The binder covers a largely helical patch, together with neighbouring strands and loops, on an XdhC-CoxI domain-containing protein from Veillonella. It is a nanobody, and residues are numbered sequentially along each chain rather than by an antibody scheme. All structures and outcomes here are computed from predicted interfaces, not measured.

Target sequence: MKREFVRYLQGHERDTLAIATILQTQGSTPRKAGTTMVVHPDGSIFGTIGGGRAENEIRLSALDALKHKEAHRRITVDLNDDVAVKEGMVCGGNLDVWIETQNV

Starting binder: QVQLVESGGGMVQPGGSLRLSCAASGFTDSYSAMSWVRRAPGKGPEWVSDIFDDSGVTWYADSVKGRFTISRDNAKNTLYLQMNSLKPEDTALYYCARYTFGYGGVTTHWGQGTQVTVSS

Here is the predicted structure of the unmutated complex.
């Protein structure tokens, strides 16, 4: 875990937020287990899990967990891009992601 | 059956404006998150903006912030993207996406896209 990420969380101990962490990956991907991203209730993020569709879906799922006051949620995110597949391009793999919420 | 149909694309000169619409039908939930995603020639998908359910939380990519405005009319099940001060780099096929959140994952539904071309 990066030092800047730990420092960020310490500065937000009393804030309502979600933390998304990659537990494991399947297939070819530059994303690594342990990569984390903070999601705030206003939709803003700190950190990244690699951008693109997967990051957006994880961010939106984290917002959904915050809305429903879920302490945690585990999701699998498909790295196949339906848009890319429709146009003859395929990116394979998936991410197994743990989302936990704070002060909900 | 669920369906998303985009419209409002077209050809426009730099500095012009367009308003995209995405009509949703067949969905049983009223307030799912939705997004606009664009694909420029020779590039992968670029994620432009989203709107999160009934709370009105929105997000914009830095490349469009201040120029594009996402909104929706839940009574009409329609998502909008107002695009102002258009630039040639905004040329792309624009898709809307709608998300369903469940235990274990996210299901994403896509439209067929509407072409936006910004050229002299």
């Amino acid at each position: 875990m990066k030092r800047e990420f730990v420092r960020y969380l310490q500065g937000h101990e009393r804030d309502t937020l979600a933390i998304a962490t990659i537990l494991q990956t399947q297939g070819s991907t530059p994303r690594k287990a342990g990569t984390t991203m903070v999601v705030h209730p206003d939709g803003s993020i700190f950190g990244t899990i690699g951008g693109g569709r997967a990051e957006n879906e994880i961010r939106l799922s984290a917002l959904d967990a915050l809305k429903h006051k879920e302490a945690h949620r585990r999701i699998t995110v498909d790295l196949n891009d339906d848009v890319a597949v429709k146009e003859g391009m395929v990116c394979g793999g998936n991410l197994d992601v743990w989302i936990e919420t704070q002060n909900v | 059956q669920v369906q998303l149909v985009e419209s409002g694309g077209g050809m426009v000169q730099p500095g012009g404006s367009l308003r995209l619409s995405c009509a949703a039908s067949g969905f049983t939930d009223s307030y799912s998150a939705m997004s606009w995603v664009r694909r420029a020639p020779g590039k992968g998908p670029e994620w432009v903006s989203d709107i999160f359910d009934d709370s009105g939380v929105t997000w914009y990519a830095d490349s469009v912030k201040g120029r594009f405005t996402i909104s929706r009319d839940n009574a009409k099940n329609t998502l909008y993207l107002q695009m102002n001060s258009l630039k040639p780099e905004d040329t792309a096929l624009y898709y809307c996406a709608r998300y369903t959140f469940g235990y274990g994952g996210v299901t994403t539904h896509w439209g067929q896209g509407t072409q936006v071309t910004v050229s002299s």

Each mutant is built on and compared with the incumbent, the best design so far, which is initially the starting binder.

When S35T is introduced, the predicted complex is weaker. S35 in CDR1 only grazes target N56 and L60, and the mutant cannot be placed reliably on the target. Threonine's extra methyl group may crowd the site, but such faint contacts do not settle the cause.

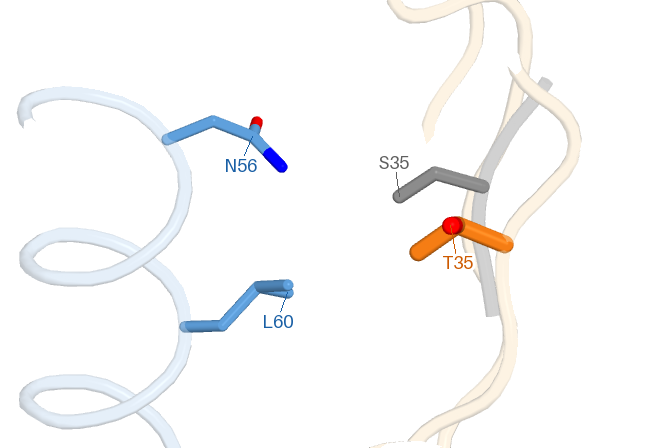
S35T is shown near target N56 and L60, with the old side chain in gray, the new one in orange and target residues in blue. The close-ups each come from a single predicted structure, whose polar contacts are dashed; a bond that most other predictions lack is treated as absent in the text.

With V106P included, the binder is expected to track the incumbent closely. Proline rests against target E57 as the CDR3 valine does. Elsewhere, gains such as binder F52 reaching target L60 accompany losses such as binder A33 leaving it. The mutation is not carried forward.

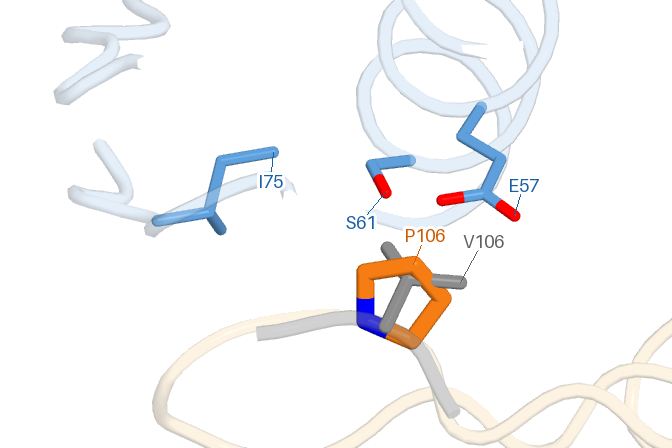
V106P is shown with target E57, S61 and I75.

For the W59E mutant, the prediction is far worse binding. W59 in CDR2 lies against target R59, whereas the mutant has no dependable binding mode. Although glutamate could pair with arginine, its charge apparently cannot replace a broad aromatic face, and nearby target D42 may repel it.

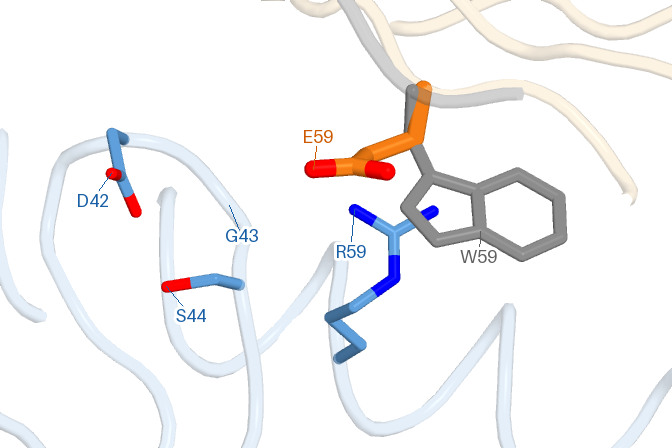
W59E is shown with target D42, G43, S44 and R59.

Owing to F52M+Y99I, the modelled complex weakens greatly. F52 in CDR2 covers target L63, D64 and K67, while Y99 in CDR3 hydrogen-bonds to target N56 and leans on E57 and L60. Without these rings, docking is uncertain. Aliphatic side chains may fit the helix less well, though this mutant does not separate the two effects.

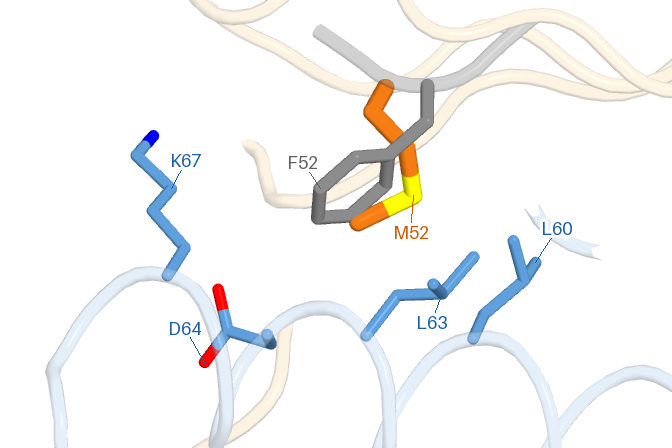
F52M is shown with target L60, L63, D64 and K67.

In the model, D54S renders the binder far less sticky toward the target. D54 in CDR2 forms a salt bridge with target K67, which neutral serine cannot reproduce, and the mutant finds no convincing placement. This suggests that the charge pair is an important anchor.

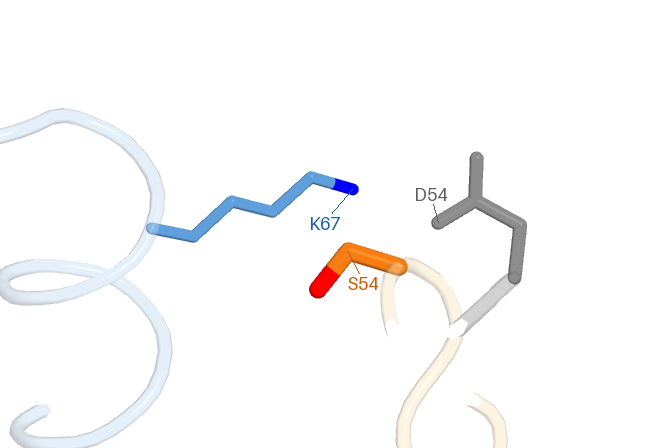
D54S is shown near target K67, with the mutant laid onto the incumbent's pose.

The predicted effect of F101Y+G104I is much weaker binding. In CDR3, F101 sits against target L60, S61 and D64, and the G104 backbone hydrogen-bonds to that of target T76. The mutant's contacts are unresolved. The added hydroxyl may fit poorly, or the branched isoleucine may disturb the loop, but neither is tested alone.

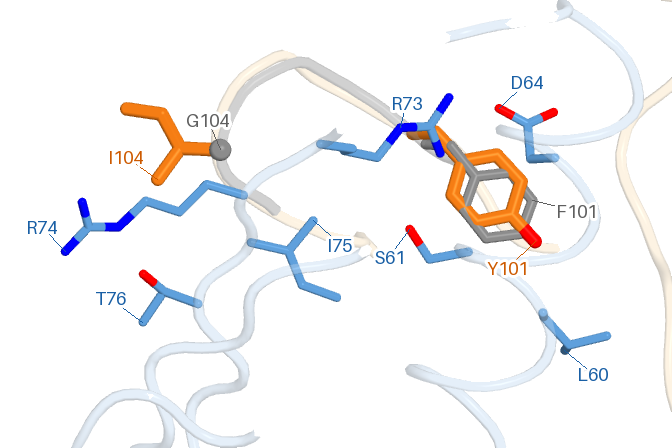
F101Y+G104I is shown with target L60, S61, D64 and R73 through T76.

When A33Y is introduced, the computed complex is far weaker. The methyl group of A33 in CDR1 meets target L60, and no reliable arrangement emerges with tyrosine. There is probably too little room for a large ring between the binder and the helix.

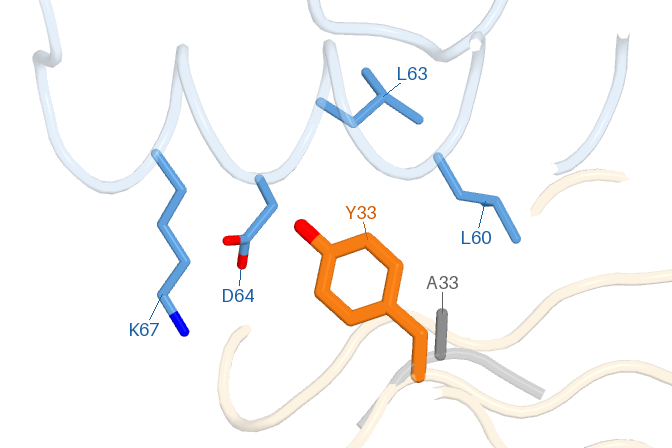
A33Y is shown with target L60, L63, D64 and K67.

As long as it carries F52A+D53W, the binder is predicted to fall far short of the incumbent. Both CDR2 residues touch target K67, D53 through a salt bridge, and F52 also covers target L63 and D64. The mutant has no clear docking position. Loss of the phenyl ring, loss of the charge and the bulk of tryptophan could each contribute.

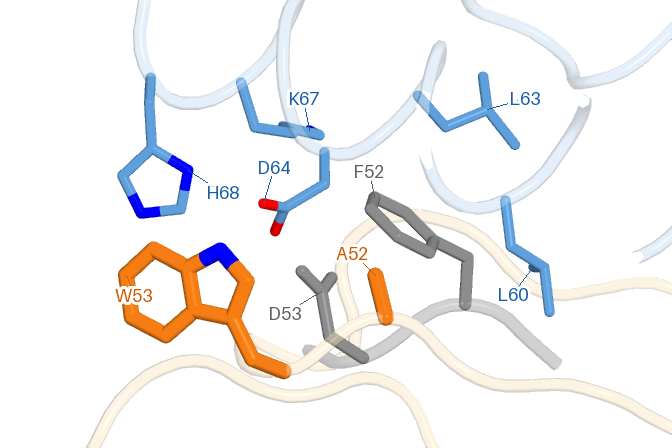
F52A+D53W is shown with target L60, L63, D64, K67 and H68.

The D50E+Y99K mutant is computed to bind far worse. Binder D50 in CDR2 forms a salt bridge with target R59 and touches L60, while binder Y99 spans target N56, E57 and L60. The mutant's orientation is uncertain. Glutamate keeps the charge but may overreach, and lysine lacks the flat ring, so either could be responsible.

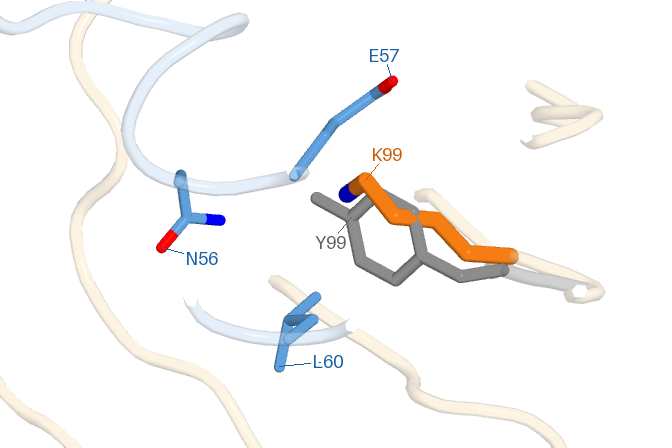
Y99K is shown with target N56, E57 and L60.

Owing to A33S+D50Y, the predicted complex weakens sharply. Both original residues touch target L60, and the mutant yields no trustworthy interface. Tyrosine cannot keep the salt bridge to target R59, and serine brings a polar group toward a hydrophobic side chain. Their separate costs are unknown.

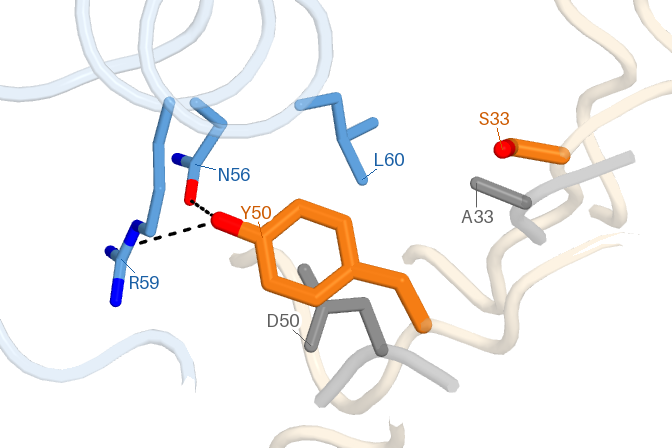
A33S+D50Y is shown with target N56, R59 and L60.

D53G+G105S renders the binder less adherent in the prediction. Glycine removes the salt bridge from binder D53 to target K67, while serine replaces a CDR3 glycine that only brushes target I75 and T76. The mutant is not placed with confidence. The lost charge is a plausible cause, as is altered flexibility in either loop.

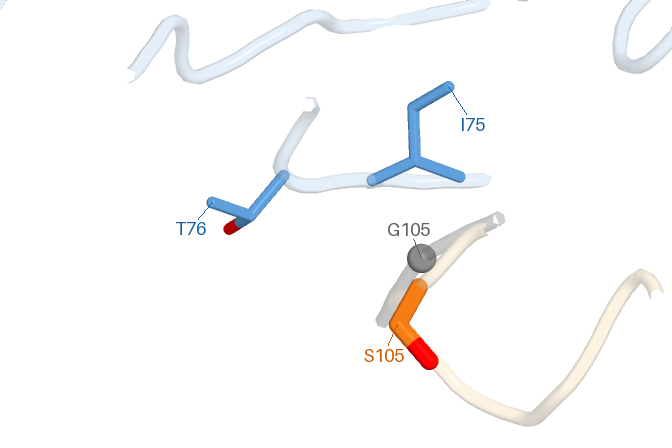
G105S is shown with target I75 and T76.

The expected effect of V106N is that modelled binding gets neither stronger nor weaker. Valine's packing against target E57 gives way to glancing contacts with E57, S61, I75 and T76. In possible compensation, binder Y103 meets target R73 and binder G104 gains a backbone hydrogen bond to target R74. The starting binder remains the incumbent.

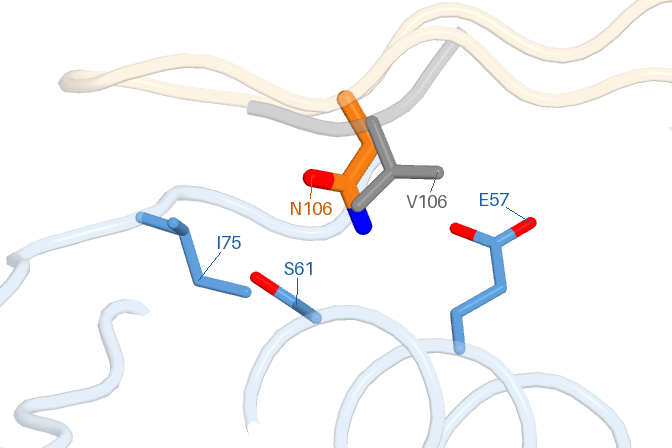
V106N is shown with target E57, S61 and I75.

When W59R+Y99F is introduced, the modelled complex is much weaker. An arginine replaces the tryptophan that lies against target R59, inviting charge repulsion, and phenylalanine lacks the hydroxyl available for hydrogen bonding to target N56. No dependable geometry results, and the loss cannot be assigned to either mutation alone.

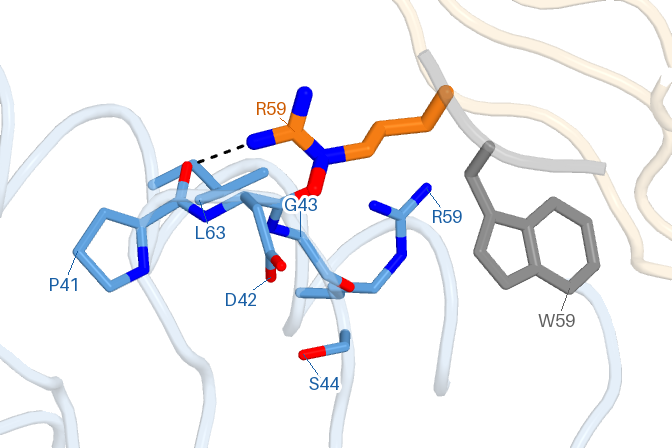
Binder W59R is shown with target P41 through S44, R59 and L63.

With G104Y included, the binder is expected to outbind the incumbent. This CDR3 position keeps its backbone hydrogen bond to target T76, and the gains appear elsewhere. Binder Y103 now packs against and hydrogen-bonds to target H72, and framework P45 reaches target A84. Replacing a flexible glycine may steady the loop along the target strand. This mutant becomes the incumbent.

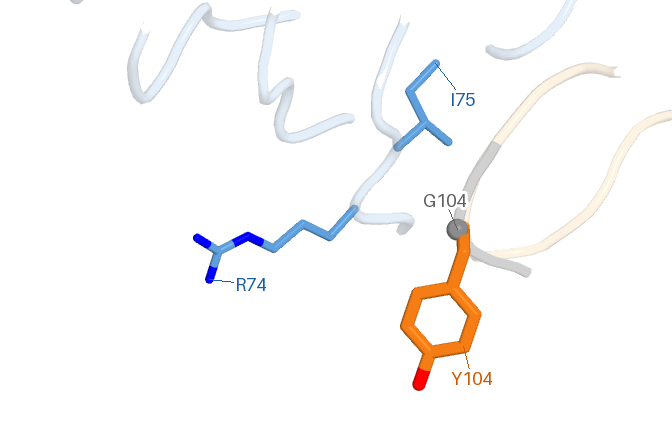
G104Y is shown with target R74 and I75.

For the D29F mutant, built on G104Y, predicted binding is about the same. Neither aspartate nor phenylalanine at this CDR1 position makes a persistent target contact, which probably explains why so large a chemical change matters so little. It is not retained.

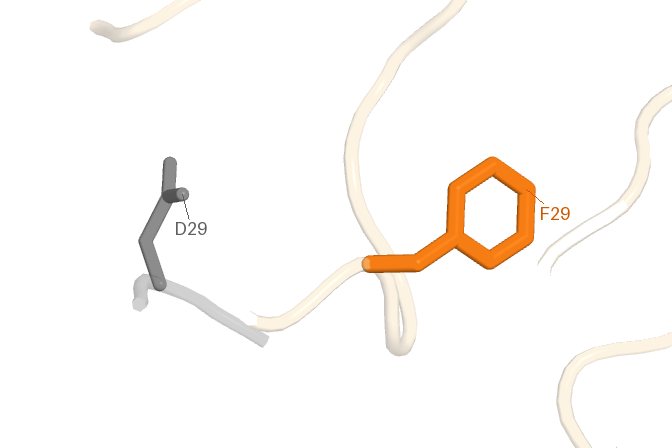
D29F is shown with the old binder laid onto the new pose and no target residue close enough to draw.

Owing to Y99I, the computed complex weakens greatly. In the incumbent, binder Y99 hydrogen-bonds to target N56 and rests on L60; with isoleucine, the binding mode is undefined. The mutation is thus damaging on its own, presumably because a short, branched side chain offers neither the ring's reach nor its polar tip.

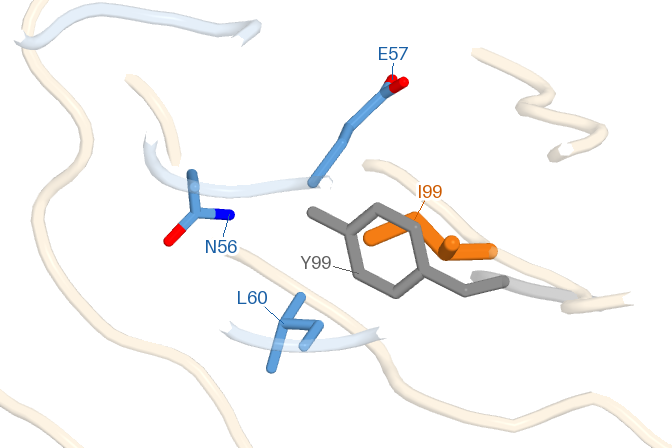
Y99I is shown with target N56, E57 and L60.

As modelled, D50K+Y103Q leaves the binder far less sticky toward the target. Lysine reverses the charge that pairs with target R59. Glutamine removes a CDR3 ring that lies along target H72, R73 and R74, although the backbone hydrogen bond to R74 could in principle survive. The mutant cannot be docked reliably, and both repulsion and lost packing are plausible causes.

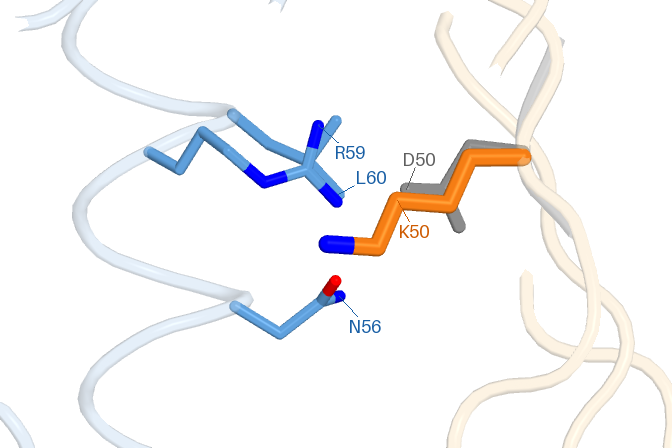
D50K is shown with target N56, R59 and L60, with the mutant laid onto the incumbent's pose.

The predicted effect of Y31G+G105R is stronger binding. Y31 in CDR1 only skims target K67, and glycine makes no lasting contact, while binder R105 touches target I75 and T76 as lightly as G105 does. Binder W59 gains target G43, and framework W110 replaces P45 against target A84. These small shifts do not clearly explain the gain, and neither mutation can be credited alone. Both are carried forward.

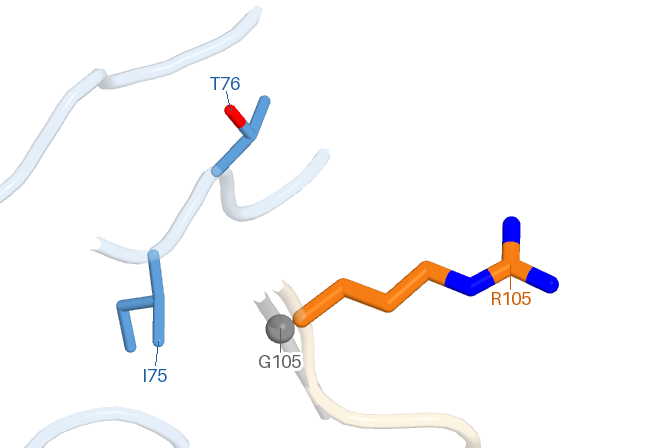
G105R is shown with target I75 and T76.

The best design overall is Y31G+G104Y+G105R, whose predicted binding is far better than that of the starting binder. Its interface is modelled with moderate confidence.

Final binder: QVQLVESGGGMVQPGGSLRLSCAASGFTDSGSAMSWVRRAPGKGPEWVSDIFDDSGVTWYADSVKGRFTISRDNAKNTLYLQMNSLKPEDTALYYCARYTFGYYRVTTHWGQGTQVTVSS

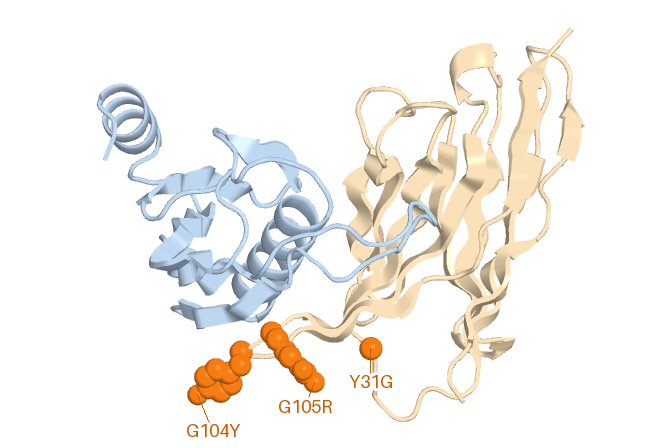
The final complex is shown with the target in pale blue, the binder in pale orange and the side chains that differ from the start as orange spheres.

The predictions favor a binder that covers the target helix around L60 with aromatic side chains and meets its basic residues with acidic ones. Single mutations support binder W59 against target R59, binder Y99 against target L60, and binder D54 paired with target K67. Binder F52 and F101 on the helix, and the salt bridge from binder D50 to target R59, also appear worth keeping, although they are changed only in double mutants. Along the target strand, the favored CDR3 has Y103 against target H72, R73 and R74, and tyrosine rather than glycine at 104, with backbone hydrogen bonds to target R74 and T76. Binder G31 and R105 are favored as a pair.

Binder position 29 tolerates phenylalanine, and 106 tolerates proline or asparagine, without predicted gain. The predictions argue against enlarging binder A33 or S35, stripping aromatic rings from the helix-facing surface, or removing the acidic partners of target R59 and K67.